Client: A tyrosine stands out at this site, offering both an aromatic face and a hydroxyl on the side of a helix. It belongs to the target, an aminoglycoside phosphotransferase domain-containing protein from Exiguobacterium.

Target sequence: MTNAKAGSTATVIKISDARVRKYFQASIEKQRITQEFRMLEELERTVIPTPDVFAVELEDSPFIEMQRIDGSELLDLIEPNRMTDFLDAFATLHQRIHRQQSRLAPDWHAVMYSKIRYLSSDLRPKAEQLLEMLYVPQNRGLLHGDFHFQNILVTADEKFIVIDWHDATMGPPVADVARTLLLLRTAGGTAVPDEVRRYVCREYIDRYQAVSSIQLLNLADWLRLMAILRTLEQVQDAERDQLYQLVHHPDISSYFF

Starting minibinder: SMKEQKEALRADVQAKLDEIVAKADKEDEDVVDQKMLNWLAYALRKLKEIQPGFFSGKGGSRY

Backbone model:
Amino acid sequence: MTNAKAGSTATVIKISDARVRKYFQASIEKQRITQEFRMLEELERTVIPTPDVFAVELEDSPFIEMQRIDGSELLDLIEPNRMTDFLDAFATLHQRIHRQQSRLAPDWHAVMYSKIRYLSSDLRPKAEQLLEMLYVPQNRGLLHGDFHFQNILVTADEKFIVIDWHDATMGPPVADVARTLLLLRTAGGTAVPDEVRRYVCREYIDRYQAVSSIQLLNLADWLRLMAILRTLEQVQDAERDQLYQLVHHPDISSYFF
Amino acid sequence: SMKEQKEALRADVQAKLDEIVAKADKEDEDVVDQKMLNWLAYALRKLKEIQPGFFSGKGGSRY
Repeated sequence: MTNAKAGSTATVIKISDARVRKYFQASIEKQRITQEFRMLEELERTVIPTPDVFAVELEDSPFIEMQRIDGSELLDLIEPNRMTDFLDAFATLHQRIHRQQSRLAPDWHAVMYSKIRYLSSDLRPKAEQLLEMLYVPQNRGLLHGDFHFQNILVTADEKFIVIDWHDATMGPPVADVARTLLLLRTAGGTAVPDEVRRYVCREYIDRYQAVSSIQLLNLADWLRLMAILRTLEQVQDAERDQLYQLVHHPDISSYFF
Repeated sequence: SMKEQKEALRADVQAKLDEIVAKADKEDEDVVDQKMLNWLAYALRKLKEIQPGFFSGKGGSRY
């Protein structure tokens, strides 16, 4: 039996103490695999800590071979005595990503227009309206696209390594902030009570704003858009209900904060 | 079932939060914040036990 960690798009397999292979599902387009590989190569030359990358294979069980990080998910290390420092590091790291420029990452807006075509007919018109209204050609930076506590590995010497750059784009940082807020607020559904969820959202955004001069204009509409887009993902019924409430929520700021 | 486990987790955390809220007027804000962080950390780790990849619903890879 192989010892594999499965995700819906890829499975990561340890091949040595130093190396892992991320194997992709057959349905994943080869261009996207190549794009992730080249993103990781580009990121090796930045201040953003990422796994070193070594090889990409596109035929027969496609994979990316990369550095194995001997560490734990940030989520597993969150504890009361360390939470303030970890939230500061989390928000600071996210802002540092947004200060990077990439020639390789696809345009955020173009990627989102391709995604909204898969939305149900009851959601697609609102998403189209929001994308048109929120179009901002200035203030572009590197966006992670899936920045949360399970996509950061923390080594024994407390270095934060950012993984899973599959969704990276170039676009407005407020889009990436809104995605992270949505995940902190709704991911996994209602098992974590609303007041705890709002607390972590407030803590994250306050720390992000403390280290960033970027104004988060129209954040309410960005959050609404991110809720619509997450309906395309594999979410459980309780979370799906929350996402649908957000589409037309009259006071989305109070919902998050 | 996953749904039942999530409902049990919610009830457990909510009971603890109700205790915090009931005492908040009498306690320092830093103590209330520390208790909130305790239950956040607990709740998120228990949620991971129930649904290991709960943040990434589009099936993003786990490293």

Consultant: Every structure and outcome discussed here is computed, not measured. The binder has two helices and a tail loop. Each step alters the parent sequence, the best binder so far, and is compared with it.

Client: What does Phe55Val do in the tail?

Consultant: It comes out behind in the prediction. Valine keeps several of the ring's partners but loses target Phe149 and Leu184, suggesting it is too small for this pocket.

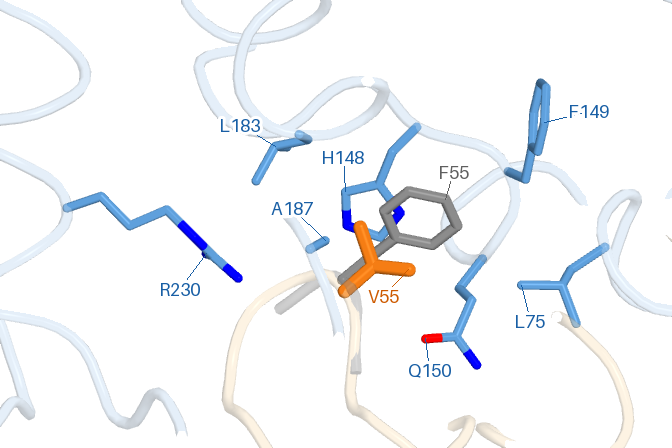
Phe55Val, old side chain gray and new orange, with target residues including Phe149 and Leu183 in blue. Throughout, dashed lines are the polar contacts of just the one model drawn; the text goes by what most predictions agree on, which may be fewer bonds.

Client: And Phe55Leu with Gly60Glu?

Consultant: The pair is computed to be unfavorable. Leucine loses target Phe149, Leu183, Leu184 and Ala187, while Glu60 finds no stable partner. The missing ring is a plausible cause, though it isn't isolated.

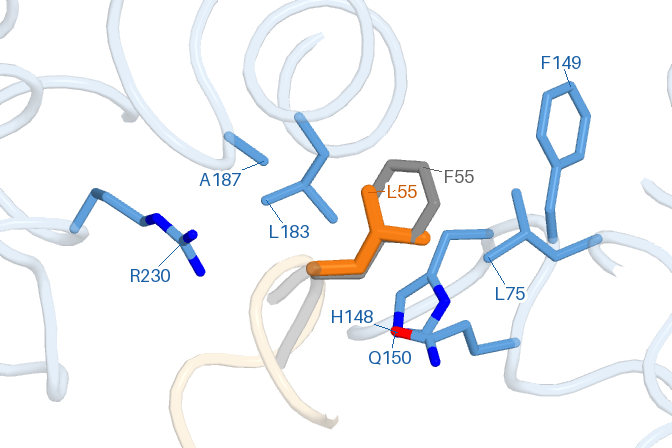
Phe55Leu beside target His148, Phe149 and Gln150.

Client: What about Leu37Asp in the second helix?

Consultant: It comes out ahead in the prediction and joins the parent sequence. Aspartate retains leucine's contacts with target Met83 and Tyr199, adds Pro80, and hydrogen-bonds to Tyr199. The tyrosine's hydroxyl probably makes a polar partner suitable here.

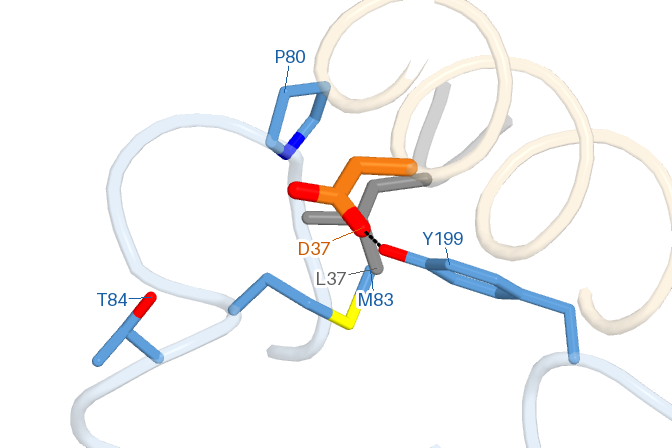
Leu37Asp with target Pro80, Met83 and Tyr199.

Client: Leu9His, in the first helix?

Consultant: The prediction puts it far behind. Leucine only grazes target Ala191, and histidine makes no lasting contact. Binder Met2 and Lys6 lose their target contacts, so the effect may be indirect, through the helix's placement.

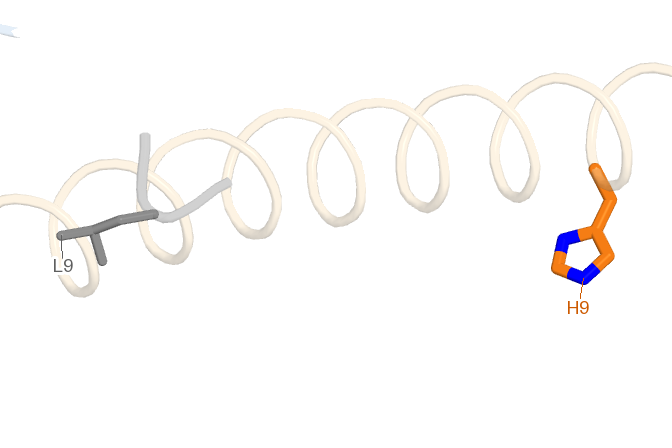
Leu9His, with the old binder laid onto the new pose.

Client: How does Asp33Lys fare in the second helix?

Consultant: It is computed to be favorable and is kept. Aspartate hardly reaches target Tyr199, whereas lysine hydrogen-bonds to it and forms a salt bridge with Glu203. That apparently outweighs the nearby positive charge of target Arg207.

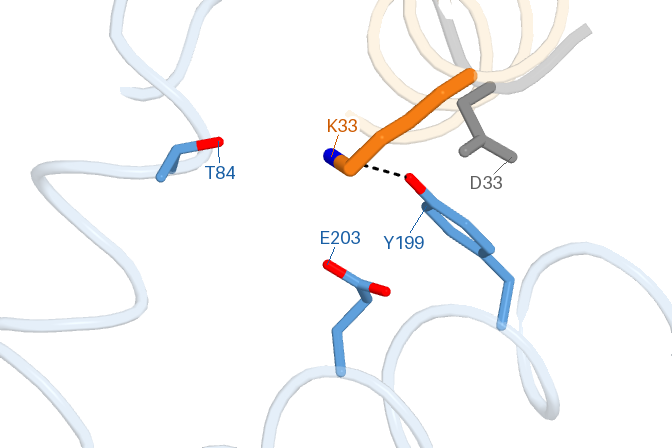
Asp33Lys with target Tyr199 and Glu203.

Client: Lys6Leu and Ala43Ile, one in each helix?

Consultant: Together they come out far behind in the prediction. Isoleucine adds target Val196 to its Val192 contact, but leucine cannot make lysine's hydrogen bond to the target's Gly188 backbone. Either substitution could contribute.

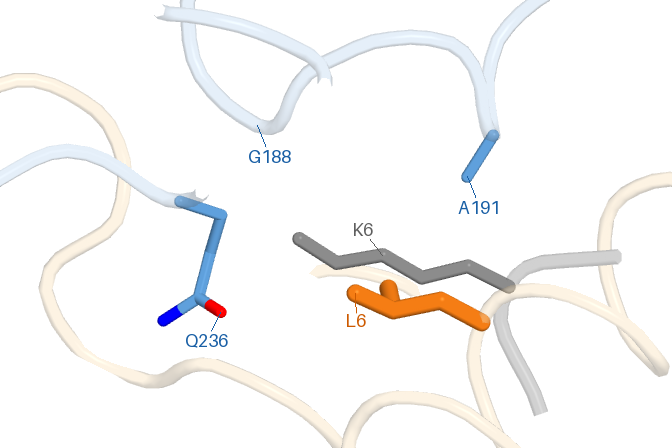
Lys6Leu near target Gly188 and Ala191.

Client: Asn38Val in the second helix, with Gly53Gln in the tail?

Consultant: They come out about level in the prediction, so the parent sequence stays. Valine rests on target Pro80 as asparagine does, and glutamine only brushes Glu73 and Gln150.

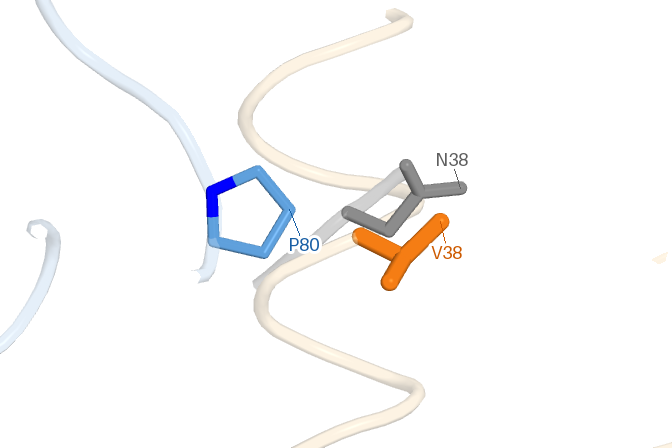
Asn38Val beside target Pro80.

Client: Gly60Gln alone?

Consultant: It is computed to be neutral and is left out. Neither residue at this tail position holds a steady contact with the target.

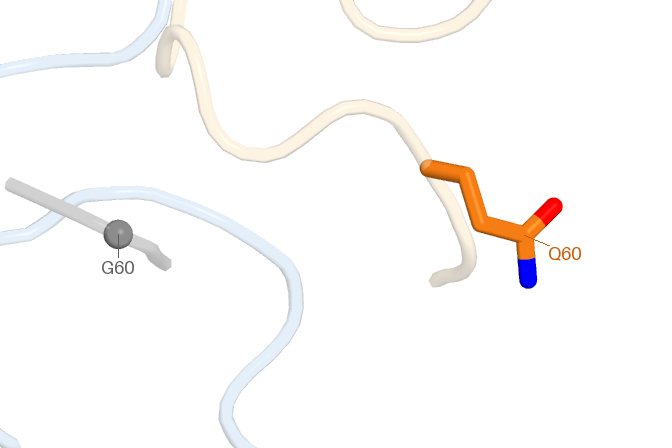
Gly60Gln, with the old binder overlaid on the new pose.

Client: Val21Lys in the first helix, plus Lys58Ser in the tail?

Consultant: This step comes out ahead in the prediction, and both carry forward. Lys21 forms a salt bridge with target Glu195, where valine has no regular partner. Ser58 trades lysine's glancing contacts for packing against target Glu233. The credit cannot be divided between them.

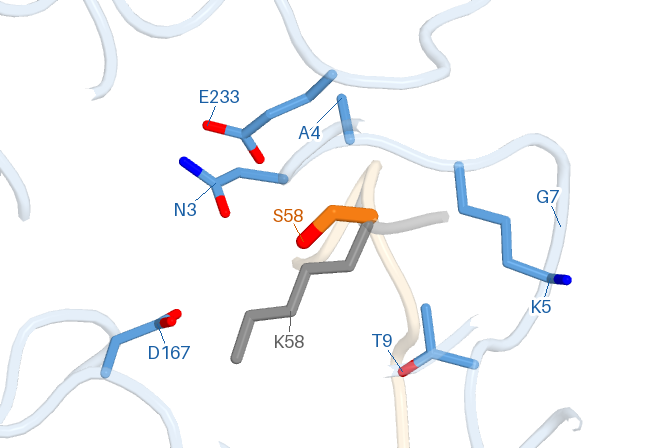
Lys58Ser with target Lys5, Asp167 and Glu233.

Client: What happens with Ala41Leu in the second helix?

Consultant: The prediction is essentially unchanged, and alanine stays. Leucine reaches beyond target Ile78 to Pro80 and Met83, but the contacts don't explain why this brings no gain.

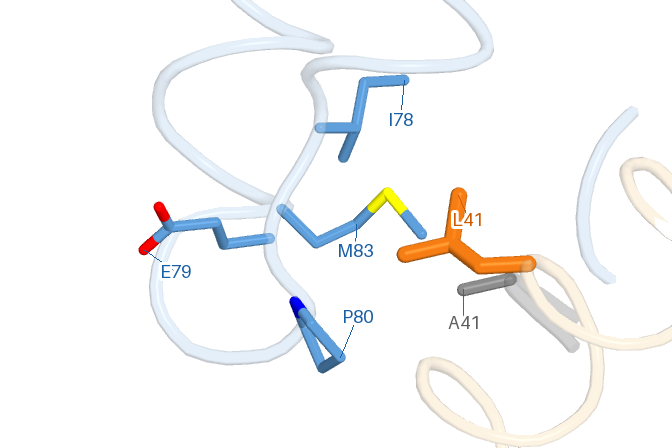
Ala41Leu among target Ile78, Pro80 and Met83.

Client: Asp37Lys with Leu40Phe, along the same helix?

Consultant: That is computed to be strongly unfavorable. Lys37 hydrogen-bonds to target Thr84 instead of Tyr199, and Phe40 exchanges Tyr199 for Phe149. Binder Lys33 also loses its links to Tyr199 and Glu203. Disruption of this polar network may be responsible, though neither substitution is tested alone.

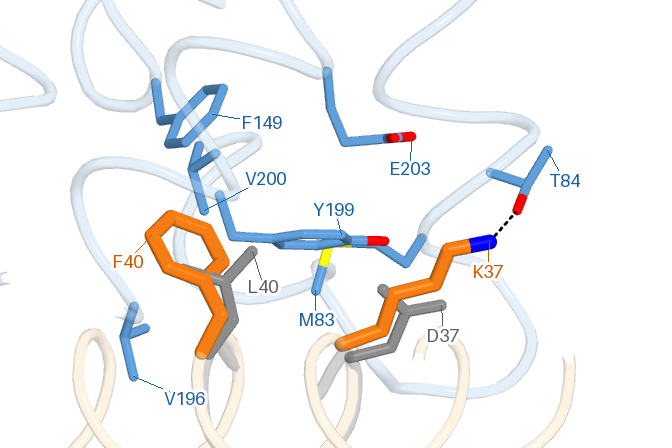
Leu40Phe and Asp37Lys with target Thr84, Phe149, Tyr199 and Glu203.

Client: And Lys6Tyr by itself?

Consultant: It falls far behind in the prediction. Tyrosine keeps target Ala191 and reaches Gln236, but the Gly188 hydrogen bond disappears. This suggests that packing cannot replace lysine's flexible reach to a backbone carbonyl.

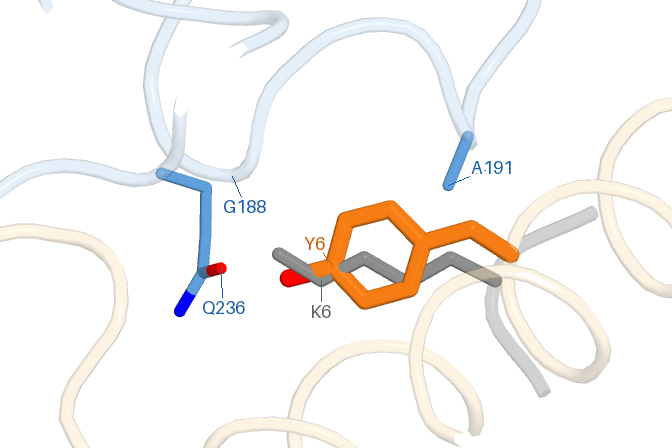
Lys6Tyr with target Gly188, Ala191 and Gln236.

Client: Arg45Pro, in the second helix?

Consultant: It is computed to be unfavorable. Arginine's hydrogen bond to the target's Ile78 backbone gives way to a faint touch on Leu75. Proline may also distort the helix, and binder Lys6 and Arg10 lose hydrogen bonds to the target too.

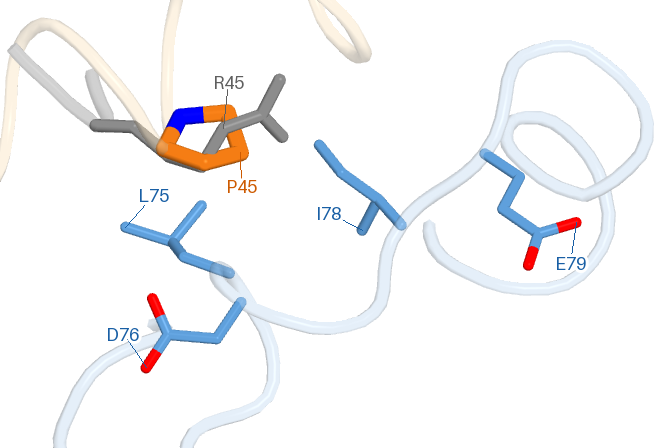
Arg45Pro near target Leu75 and Ile78.

Client: Met2Arg and Ser61Arg, at opposite ends?

Consultant: They come out behind in the prediction. Methionine's packing on target Gln236 dwindles with arginine, while position 61 makes only marginal contacts either way. These small changes don't establish a cause.

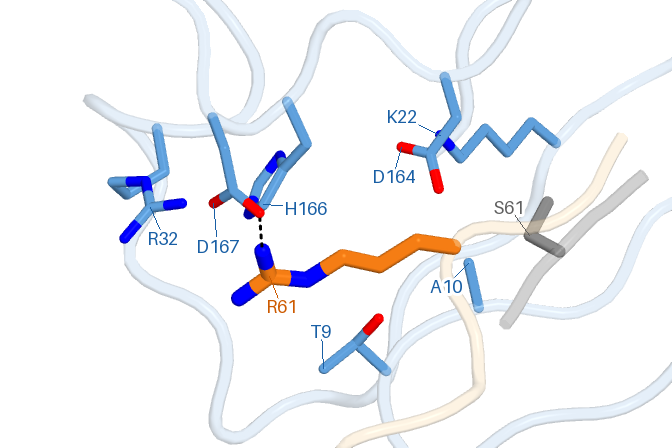
Ser61Arg with target Lys22, Asp164 and His166.

Client: Ser56Asn and Ser58Glu in the tail?

Consultant: The computed result is roughly a tie, so both serines remain. Asparagine keeps the hydrogen bond to target His148 but drops Asp146, and glutamate gives up the packing on Glu233. This stretch seems fairly tolerant.

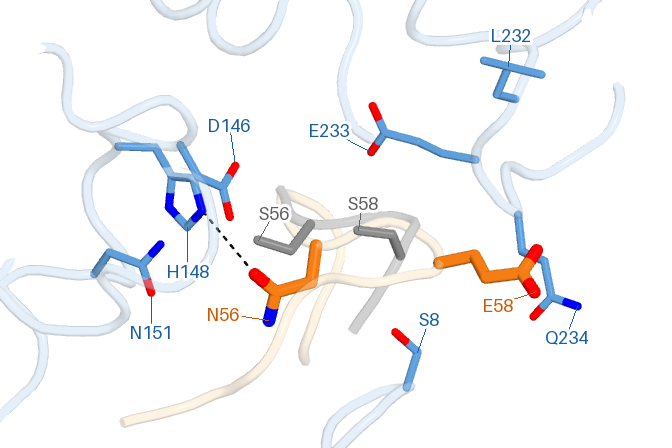
Ser58Glu and Ser56Asn with target Asp146, His148 and Glu233.

Client: How about Lys21Arg?

Consultant: It comes out even in the prediction, and lysine is retained. Arginine preserves the salt bridge to target Glu195, so either positive side chain appears to serve.

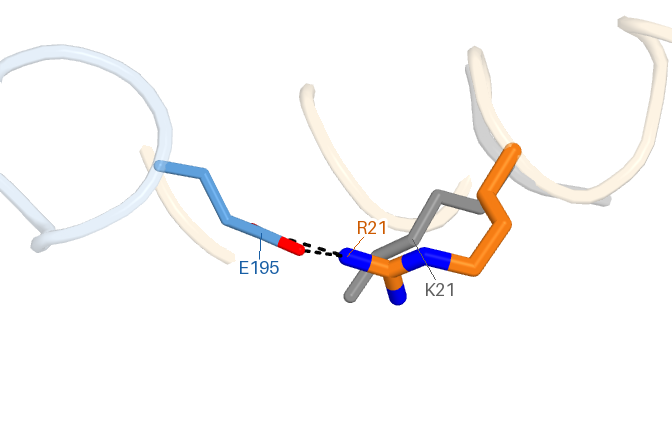
Lys21Arg beside target Glu195.

Client: Lys6Gln with Tyr63Met?

Consultant: The combination is computed to be highly unfavorable. Glutamine touches target Ala191 but misses the Gly188 bond. At the tail's tip, methionine loses tyrosine's hold on target Val12, Leu153 and Ile163. The Lys6 change might be enough, so the share owed to Tyr63 is uncertain.

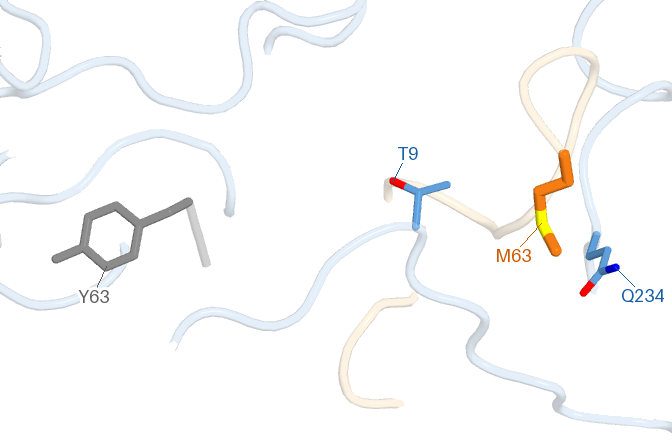
Tyr63Met with target Thr9 and Gln234, the old binder laid onto the new pose.

Client: Gln34Tyr and Trp39Leu, in the second helix?

Consultant: The prediction puts them ahead, and both are kept. Tyrosine lies against target Pro80, which glutamine only skims, and leucine meets Val196, where tryptophan has no steady contact. Aromatic rings suit proline and leucine suits valine, so either may help, even as binder Leu17 loses target Pro193 and Val196.

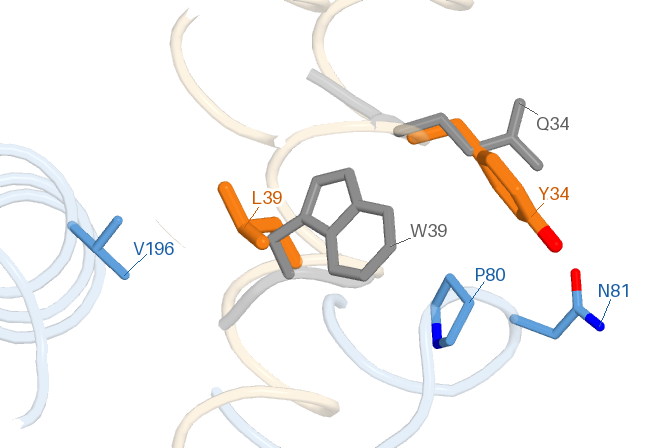
Gln34Tyr and Trp39Leu with target Pro80, Asn81 and Val196.

Client: Which design ranks highest overall?

Consultant: The one carrying Val21Lys, Asp33Lys, Gln34Tyr, Leu37Asp, Trp39Leu and Lys58Ser. It comes out far ahead of the start in the prediction, with a confidently modelled interface.

Its sequence: SMKEQKEALRADVQAKLDEIKAKADKEDEDVVKYKMDNLLAYALRKLKEIQPGFFSGSGGSRY

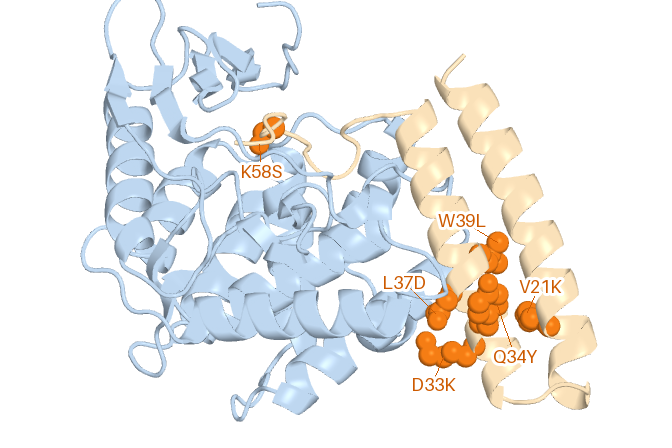
The whole final complex, target pale blue and binder pale orange, with side chains that differ from the start as orange spheres.

Client: So what does this target want from a binder?

Consultant: The predictions favor a hydrophobic core with well-placed polar partners around it. Binder Leu40 and Leu44 cover target Leu75, Met83, Phe149 and Val196, and the pocket by Phe149 and Leu184 appears to prefer phenylalanine at position 55. Tyr63 sits against the target's strands, though its contribution is never isolated.

Among polar residues, they favor Lys6 for the target's Gly188 backbone, Asp37 for Tyr199, and Lys33 for Glu203. Support for a positive charge at binder position 21, Ser58, Tyr34 and Leu39 comes from paired substitutions.

They argue against replacing binder Lys6, shrinking Phe55, putting histidine at 9 or proline at 45, and combining Lys37 with Phe40. Extra contact alone, as with Leu41, need not improve predicted binding.